Interviewer: The target is an Acinetobacter PIN domain-containing protein: MIVEIEIPFWQDPQCHVFTQHYRDDLITYFTCWDDNAELIKNKLGEIFFNDVLSVKIESKIRSYLVDEPEYRSSIYEVLDSKVIRKYLKKREKWEYSKVNIKDYRCFVVNSHDYQIVIIAKKYTFKLISVDPHTDVIYKKILELN

The starting antibody Fv, with heavy (HC) and light (LC) chains each numbered sequentially, is: VH: QVQLQQSGADLVRPGASVKLSCTASGFLVYNYAMHWVKQRPEQGLEWIGRIATYDDSIKYAPKFQDKATLTADTSSNTAYLQLSSLTSEDTAVYYCGRDVFYSSWGQGTTLTVSS VL: DIVMTQSQKLMSTSVGDRVSITCKASQIIGNKVAWYQQKPGQSPKPLIYLASIRYTGVPDRFTGSGSGTDFTLTINNVQSDDLADYFCLQFSNFPWTFGAGTKLELK

Here is the predicted structure of the unmutated complex.
């Protein structure tokens, strides 16, 4: 079962989504639209994924989990445990049995060109103001759009 | 599950003020624009205004500029519509709604202004 | 203020028909139109946004089209459950404005 995660305004599906890895966590950044479908200036949507075990970036032509030909830029959770096991198959062979697969969730971040599949324990979302750290990301996203 | 739960029906006297509430569950009010709409029997929908706490902006339709006050309390996850100087023209159903992309509507609050 | 005109106040139809409900903006608004369905005693139900994109759970027999000033909601294979009022909304500029509505009823 695939469930859409409702997040604040999402720019056009052709918007690039930036990812950054911090230790065991993953952060995604994207620009957001306001309620008139205009860019919210100097702000970024931030989704912080905790305790990440797997990140897989796949081109849109190979969308395995969410196959939507024309799509809103949205984030999904895949609730099927068989899908989670598929993405963790090799890891289960090599772990010291400390990983409880039942604690992990499968998230999918869609972009026009890419699908990002993330196995993690939880996520949080916030709208952040651009600061010196994120200014480079913000300007780069605007350039690629 | 996303829900917008509005305050119950209210009966008020002309000249009074009323404060209608709209409590969100399943999402944070801070992250969205919250809109208010008025509907009178046999009439269309009138947009009152919206509040976006993420950038501290509030917009009103000109008709409601001196009638309505929009506020929000992010700690209680609740948006409010205050109507002042009530008249019989304020008798209506009032809806709160989330923005267009993930549009969810509350169940509506019936306000009756009776002399 | 942008005026949204739904020239058809009432439309009569039969189950299985195809109906088109129109909405005209008083100025160019690109694709920033949404469509809502409302039944008596209920809150408006979202159908379409950005002129042509269906909200999740809306049947594919509902289609939206148009750009600029002229917009159309098309209902293919009308069902008895589709008998309701239909409103367009522009969200290009504040104040947001609704059309007056089009009532769809059984012939």
């Amino acid at each position: 079962m695939i469930v859409e995660i409702e997040i604040p305004f999402w720019q056009d599906p052709q918007c690039h989504v930036f990812t950054q890895h911090y230790r065991d966590d993953l952060i995604t950044y994207f620009t957001c639209w306001d309620d008139n479908a205009e860019l919210i200036k100097n702000k970024l949507g931030e989704i912080f994924f905790n305790d990440v075990l797997s990140v897989k970036i796949e081109s849109k032509i190979r969308s395995y989990l969410v196959d939507e030909p024309e799509y809103r830029s949205s984030i999904y959770e895949v609730l099927d445990s068989k899908v989670i096991r598929k993405y963790l198959k090799k890891r289960e062979k090599w772990e010291y049995s400390k990983v409880n697969i039942k604690d992990y969730r499968c998230f999918v971040v869609n972009s026009h060109d890419y699908q990002i599949v993330i196995i993690a324990k939880k996520y949080t979302f916030k709208l952040i103001s651009v600061d010196p750290h994120t200014d480079v990301i913000y300007k780069k996203i605007l350039e690629l759009n | 599950q996303v829900q917008l739960q509005q305050s119950g029906a209210d009966l008020v006297r002309p000249g009074a003020s009323v404060k209608l509430s709209c409590t969100a569950s399943g999402f944070l009010v801070y992250n969205y624009a919250m809109h208010w709409v008025k509907q009178r029997p046999e009439q269309g929908l009138e947009w009152i205004g919206r509040i976006a706490t993420y950038d501290d902006s509030i917009k009103y339709a000109p008709k409601f500029q001196d009638k309505a006050t929009l506020t929000a309390d992010t700690s209680s996850n609740t948006a409010y519509l205050q109507l002042s100087s009530l008249t019989s023209e304020d008798t209506a159903v009032y809806y709160c709604g989330r923005d267009v992309f993930y549009s969810s509507w509350g169940q509506g609050t019936t306000l009756t202004v009776s002399s | 203020d942008i005026v949204m005109t739904q020239s058809q106040k009432l439309m009569s139809t039969s189950v299985g028909d195809r109906v088109s409900i129109t909405c005209k903006a008083s100025q160019i608004i690109g694709n920033k139109v949404a469509w809502y369905q409302q039944k008596p005693g209920q809150s408006p139900k979202p159908l379409i946004y950005l002129a042509s994109i269906r909200y999740t759970g809306v049947p594919d027999r509902f289609t939206g089209s148009g750009s600029g000033t002229d917009f159309t909601l098309t209902i293919n294979n009308v069902q008895s459950d589709d008998l309701a009022d239909y409103f367009c909304l522009q969200f290009s500029n504040f104040p947001w404005t609704f059309g007056a509505g089009t009532k769809l009823e059984l012939k």

Designer: All structures and binding effects here are model predictions, not laboratory measurements.

Interviewer: What does HC R98K + LC F94Y do? In the CDR3 loops, HC Arg98 forms a salt bridge with target Glu6, and LC Phe94 rests against target Asn36.

Designer: Computed binding drops sharply, so the starting design stays. The model cannot place this mutant reliably, and neither substitution can be singled out.

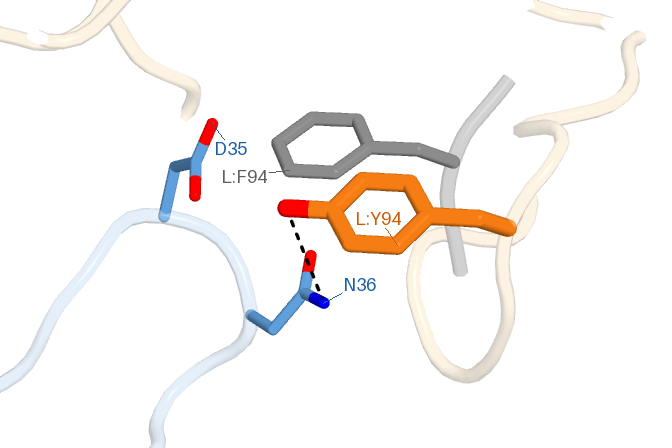
LC F94Y near target Asp35 and Asn36, with the old side chain gray, the new one orange and target residues blue. Throughout, dashed lines are the polar contacts of just the one model drawn; the text goes by what most predictions agree on, which may be fewer bonds.

Interviewer: And HC N31L + LC N93S? HC Asn31 lies against target Pro8; LC Asn93 has no stable contact.

Designer: It ranks about the same and is not kept. Leucine still meets Pro8, and serine only grazes target Asn36, suggesting a largely neutral exchange.

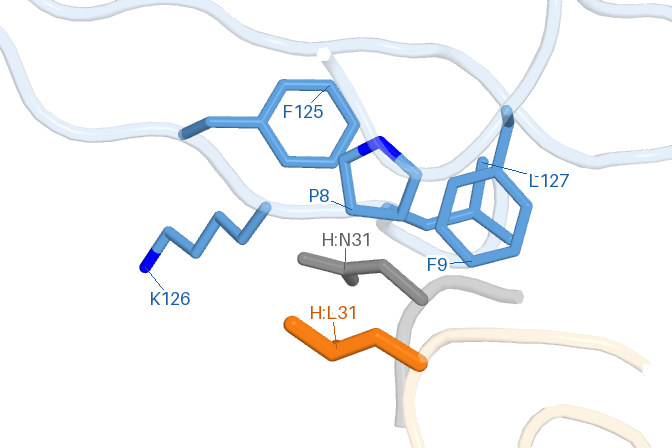
HC N31L near target Pro8 and Phe125.

Interviewer: HC Y32A + Y102R replaces tyrosines touching target Pro8 and Glu6, respectively.

Designer: That is predicted to improve binding and becomes the best design so far. HC Ala32 loses its contact, but HC Arg102 forms a salt bridge with target Glu4. Positive charge plausibly suits this acidic stretch, though the substitutions are not separated.

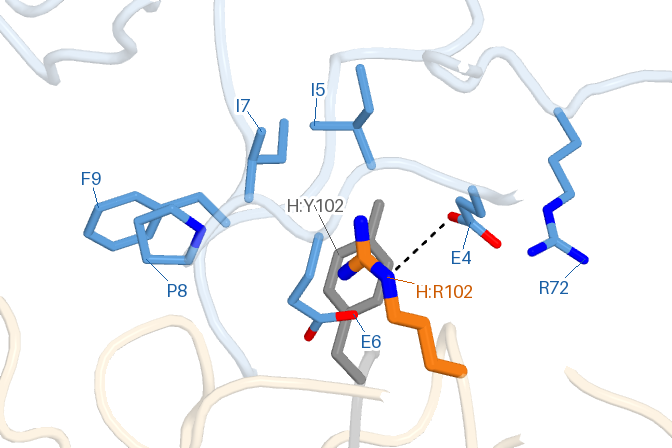
HC Y102R near target Glu4, Glu6 and Arg72.

Interviewer: What about adding HC D55L + LC I53T? In the CDR2 loops, HC Asp55 has no lasting partner, while LC Ile53 contacts target Tyr71.

Designer: The mutant scores above its parent, and both substitutions carry forward. HC Leu55 reaches target Ile40. LC Thr53 touches target Pro69 and hydrogen-bonds to the Glu70 backbone, which isoleucine's side chain cannot do. Either gain could help.

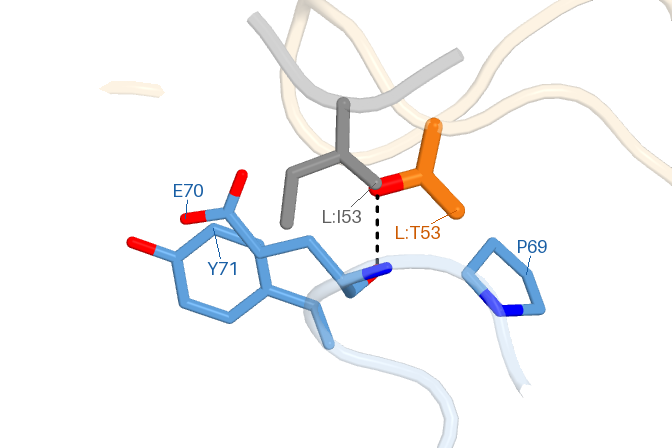
LC I53T beside target Pro69, Glu70 and Tyr71.

Interviewer: Next is HC F27W + L55G + F101T. HC Phe27 brushes target Glu6, HC Leu55 meets Ile40, and HC Phe101 now lies against Trp10 and Arg72.

Designer: It is far less likely to bind, by the model, and is dropped. No dependable arrangement emerges; losing hydrophobic bulk at HC 55 and 101 may contribute.

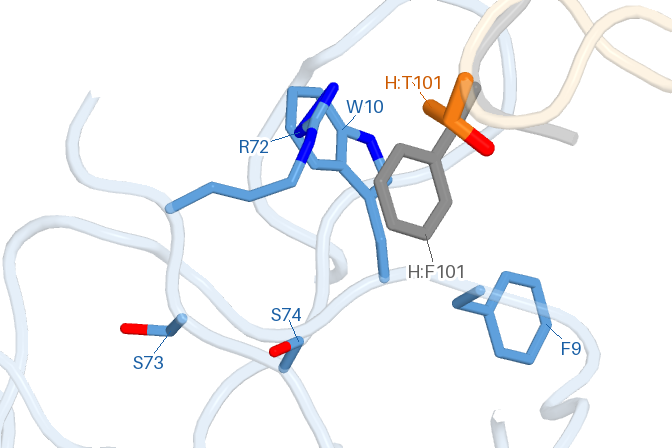
HC F101T near target Trp10 and Arg72.

Interviewer: How does HC A33L + F101I + LC W96L fare? HC Ala33 and LC Trp96 touch target Asp35, the tryptophan also hydrogen-bonds to Asn36, and HC Phe101 contacts Trp10 and Arg72.

Designer: It ranks far worse and is set aside. Its placement is uncertain, but leucine cannot supply tryptophan's hydrogen bond and might crowd Asp35 where alanine fits.

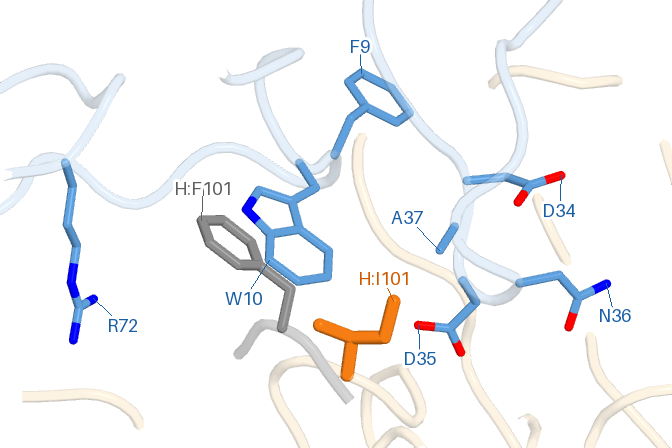
HC F101I near target Trp10, Ala37 and Arg72.

Interviewer: HC N31Q + LC L50E changes residues touching target Pro8 and Tyr71, respectively.

Designer: Computed binding goes down, so neither is kept. HC Gln31 retains Pro8 and adds target Phe125, but LC Glu50 leaves Tyr71 and only skims Trp33. A carboxylate probably suits that aromatic patch less than leucine does.

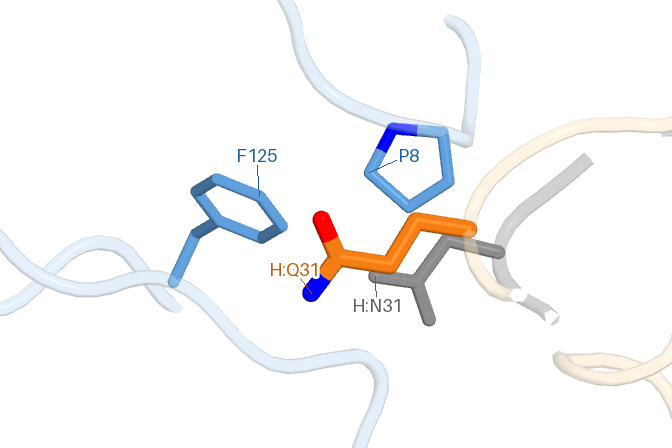
HC N31Q with target Pro8 and Phe125.

Interviewer: And HC G26R + LC K32H? HC Gly26 grazes target Glu6. LC Lys32, in CDR1, hydrogen-bonds to the target's Asn36 backbone, touches Ala37 and pairs with Glu38.

Designer: This scores far below the best design so far. HC Arg26 still only grazes Glu6. LC His32 keeps the other contacts but loses the Glu38 salt bridge, a likely cost of being shorter and mostly uncharged.

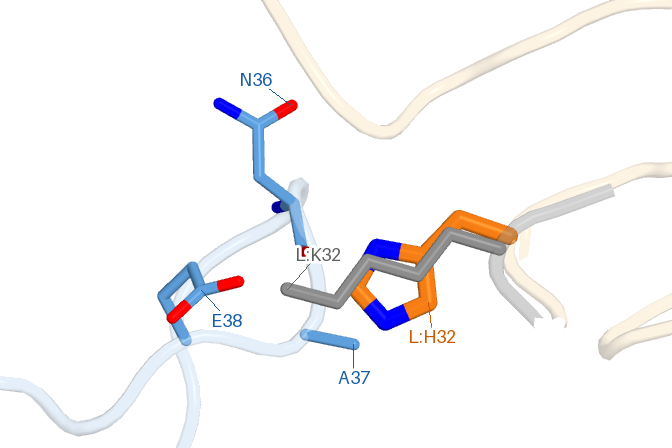
LC K32H beside target Asn36, Ala37 and Glu38.

Interviewer: In HC H35R + LC L50W, the histidine hydrogen-bonds to target Asp35 and the leucine contacts target Tyr71. What happens?

Designer: The pair is predicted to impair binding severely and is discarded. The model finds no convincing fit. Both replacements are larger, so crowding is possible despite arginine's complementary charge.

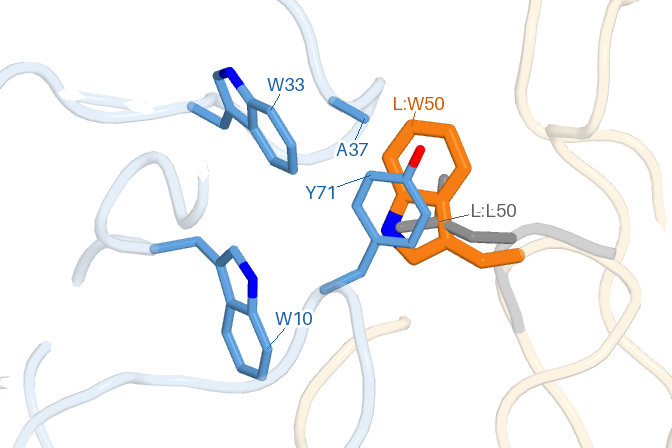
LC L50W near target Trp33 and Tyr71.

Interviewer: Take HC L55V + R98K + LC T53S. HC Leu55 contacts target Ile40, HC Arg98 pairs with Glu6, and LC Thr53 engages Pro69 and the Glu70 backbone.

Designer: It ranks far worse and goes no further. Lysine keeps the salt bridge, but valine scarcely reaches Ile40, and serine loses Pro69 and the hydrogen bond. Several small trims may add up.

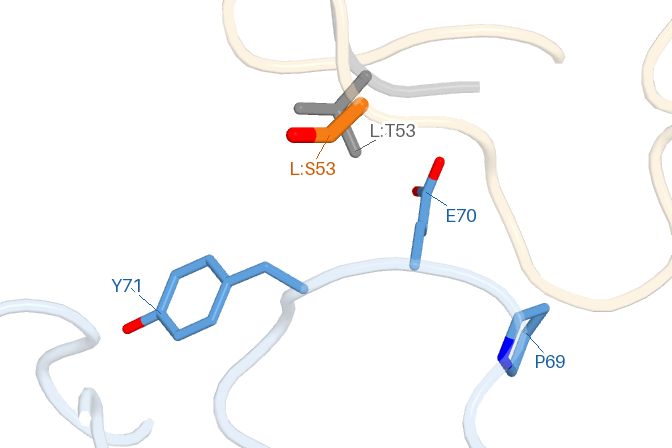
LC T53S beside target Pro69 and Glu70.

Interviewer: What of HC F27Y + R98K, where the phenylalanine brushes target Glu6 and the arginine pairs with it?

Designer: Computed binding falls steeply, leaving the best design so far unchanged. HC Tyr27 has no stable contact, and HC Lys98 loses the bridge, just skimming target Ile7. Every R98K mutant so far fares badly, suggesting arginine's reach and broader hydrogen bonding matter, though R98K never appears alone.

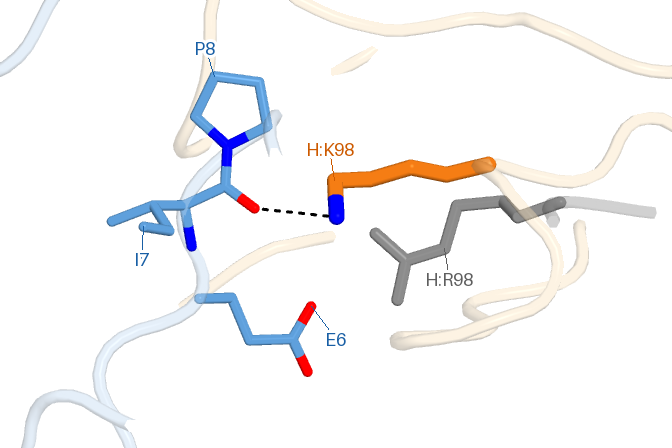
HC R98K near target Glu6 and Ile7.

Interviewer: Consider LC Y49K + F94Y. Framework residue LC Tyr49 hydrogen-bonds to target Arg72, and LC Phe94 touches target Asn36.

Designer: By the model it is less likely to bind, so it is dropped. LC Tyr94 gains a hydrogen bond to target Asp35, but LC Lys49 loses contact, perhaps repelled by Arg72. LC Thr53 also loses its hold.

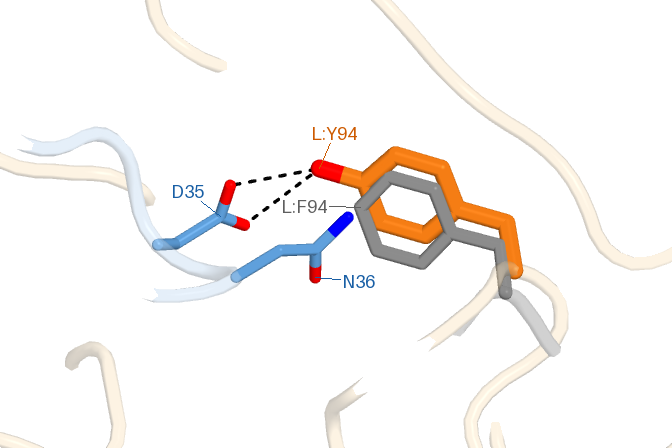
LC F94Y beside target Asp35 and Asn36.

Interviewer: And HC N31I + R102N + LC S92R? HC Asn31 touches target Pro8, and LC Ser92 grazes Asn36. HC Arg102, though near target Arg72, pairs with Glu4 and hydrogen-bonds to the Ile5 and Ile7 backbone.

Designer: It scores far below its parent and is not kept. Without a trustworthy structure the cause is unclear, but short, neutral asparagine could hardly reproduce the arginine's network.

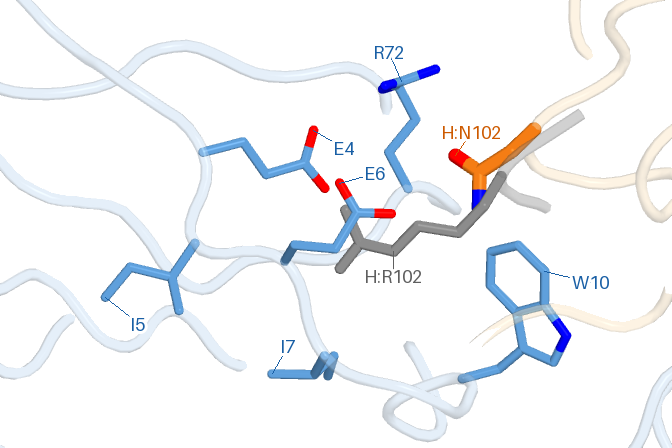
HC R102N near target Glu4, Ile5 and Ile7.

Interviewer: How about HC L55F + D99F + F101Y? HC Leu55 contacts target Ile40, HC Asp99 touches Asp35, and HC Phe101 meets Trp10 and Arg72.

Designer: Computed binding goes up, and all three stay. HC Phe55 settles against target Pro8, Phe9 and Leu127. HC Tyr101 keeps the ring's contacts and adds hydrogen bonds to target Ser74 and the Ser73 backbone. HC Phe99 has no stable partner, but removing an acid beside Asp35 may ease repulsion. HC Ala33 and His35 lose Asp35, and credit cannot be divided.

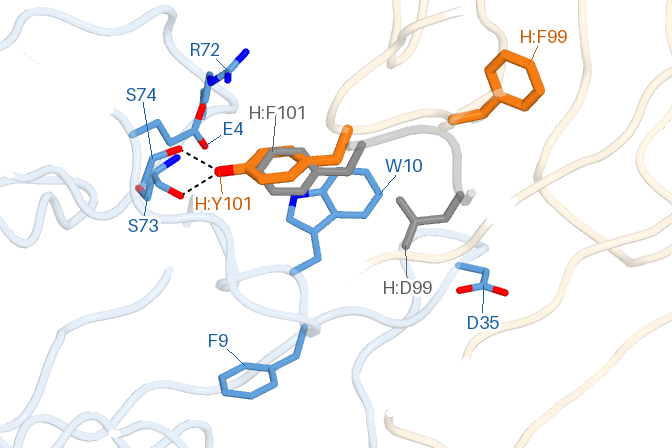
HC F101Y + D99F near target Trp10, Asp35, Ser73 and Ser74.

Interviewer: Which design is best overall?

Designer: That one, carrying HC Y32A + D55F + D99F + F101Y + Y102R + LC I53T. It ranks far better than the start, with a moderately confident predicted interface: VH: QVQLQQSGADLVRPGASVKLSCTASGFLVYNAAMHWVKQRPEQGLEWIGRIATYFDSIKYAPKFQDKATLTADTSSNTAYLQLSSLTSEDTAVYYCGRFVYRSSWGQGTTLTVSS VL: DIVMTQSQKLMSTSVGDRVSITCKASQIIGNKVAWYQQKPGQSPKPLIYLASTRYTGVPDRFTGSGSGTDFTLTINNVQSDDLADYFCLQFSNFPWTFGAGTKLELK

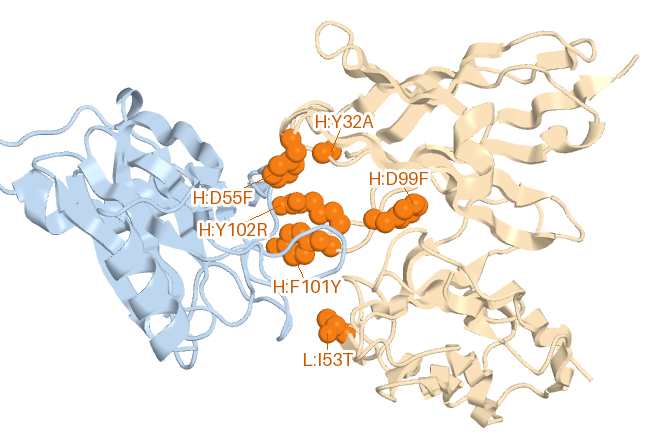
The final complex, target pale blue and binder pale orange, with side chains that differ from the start as orange spheres.

Interviewer: What does this target want from a binder?

Designer: The predictions favor long, positive side chains facing its acids: HC Arg98 and Arg102 at Glu6 and Glu4, HC Arg50 at Asp35, and LC Lys32 at Glu38. They favor aromatics elsewhere: HC Tyr54 and Phe55 over the target's Pro8, Phe9 and Leu127; HC Tyr101 against Trp10 and Arg72, with a hydroxyl for the serines; and LC Phe91, Phe94 and Trp96 around Asp35 and Asn36. Moderately sized LC Leu50 suits target Trp33 and Tyr71.

Judging from combined substitutions, they disfavor shortening those positive side chains, removing the ring at HC 101 or LC 96, enlarging HC 33 or 35, and putting charge at LC 49 or 50.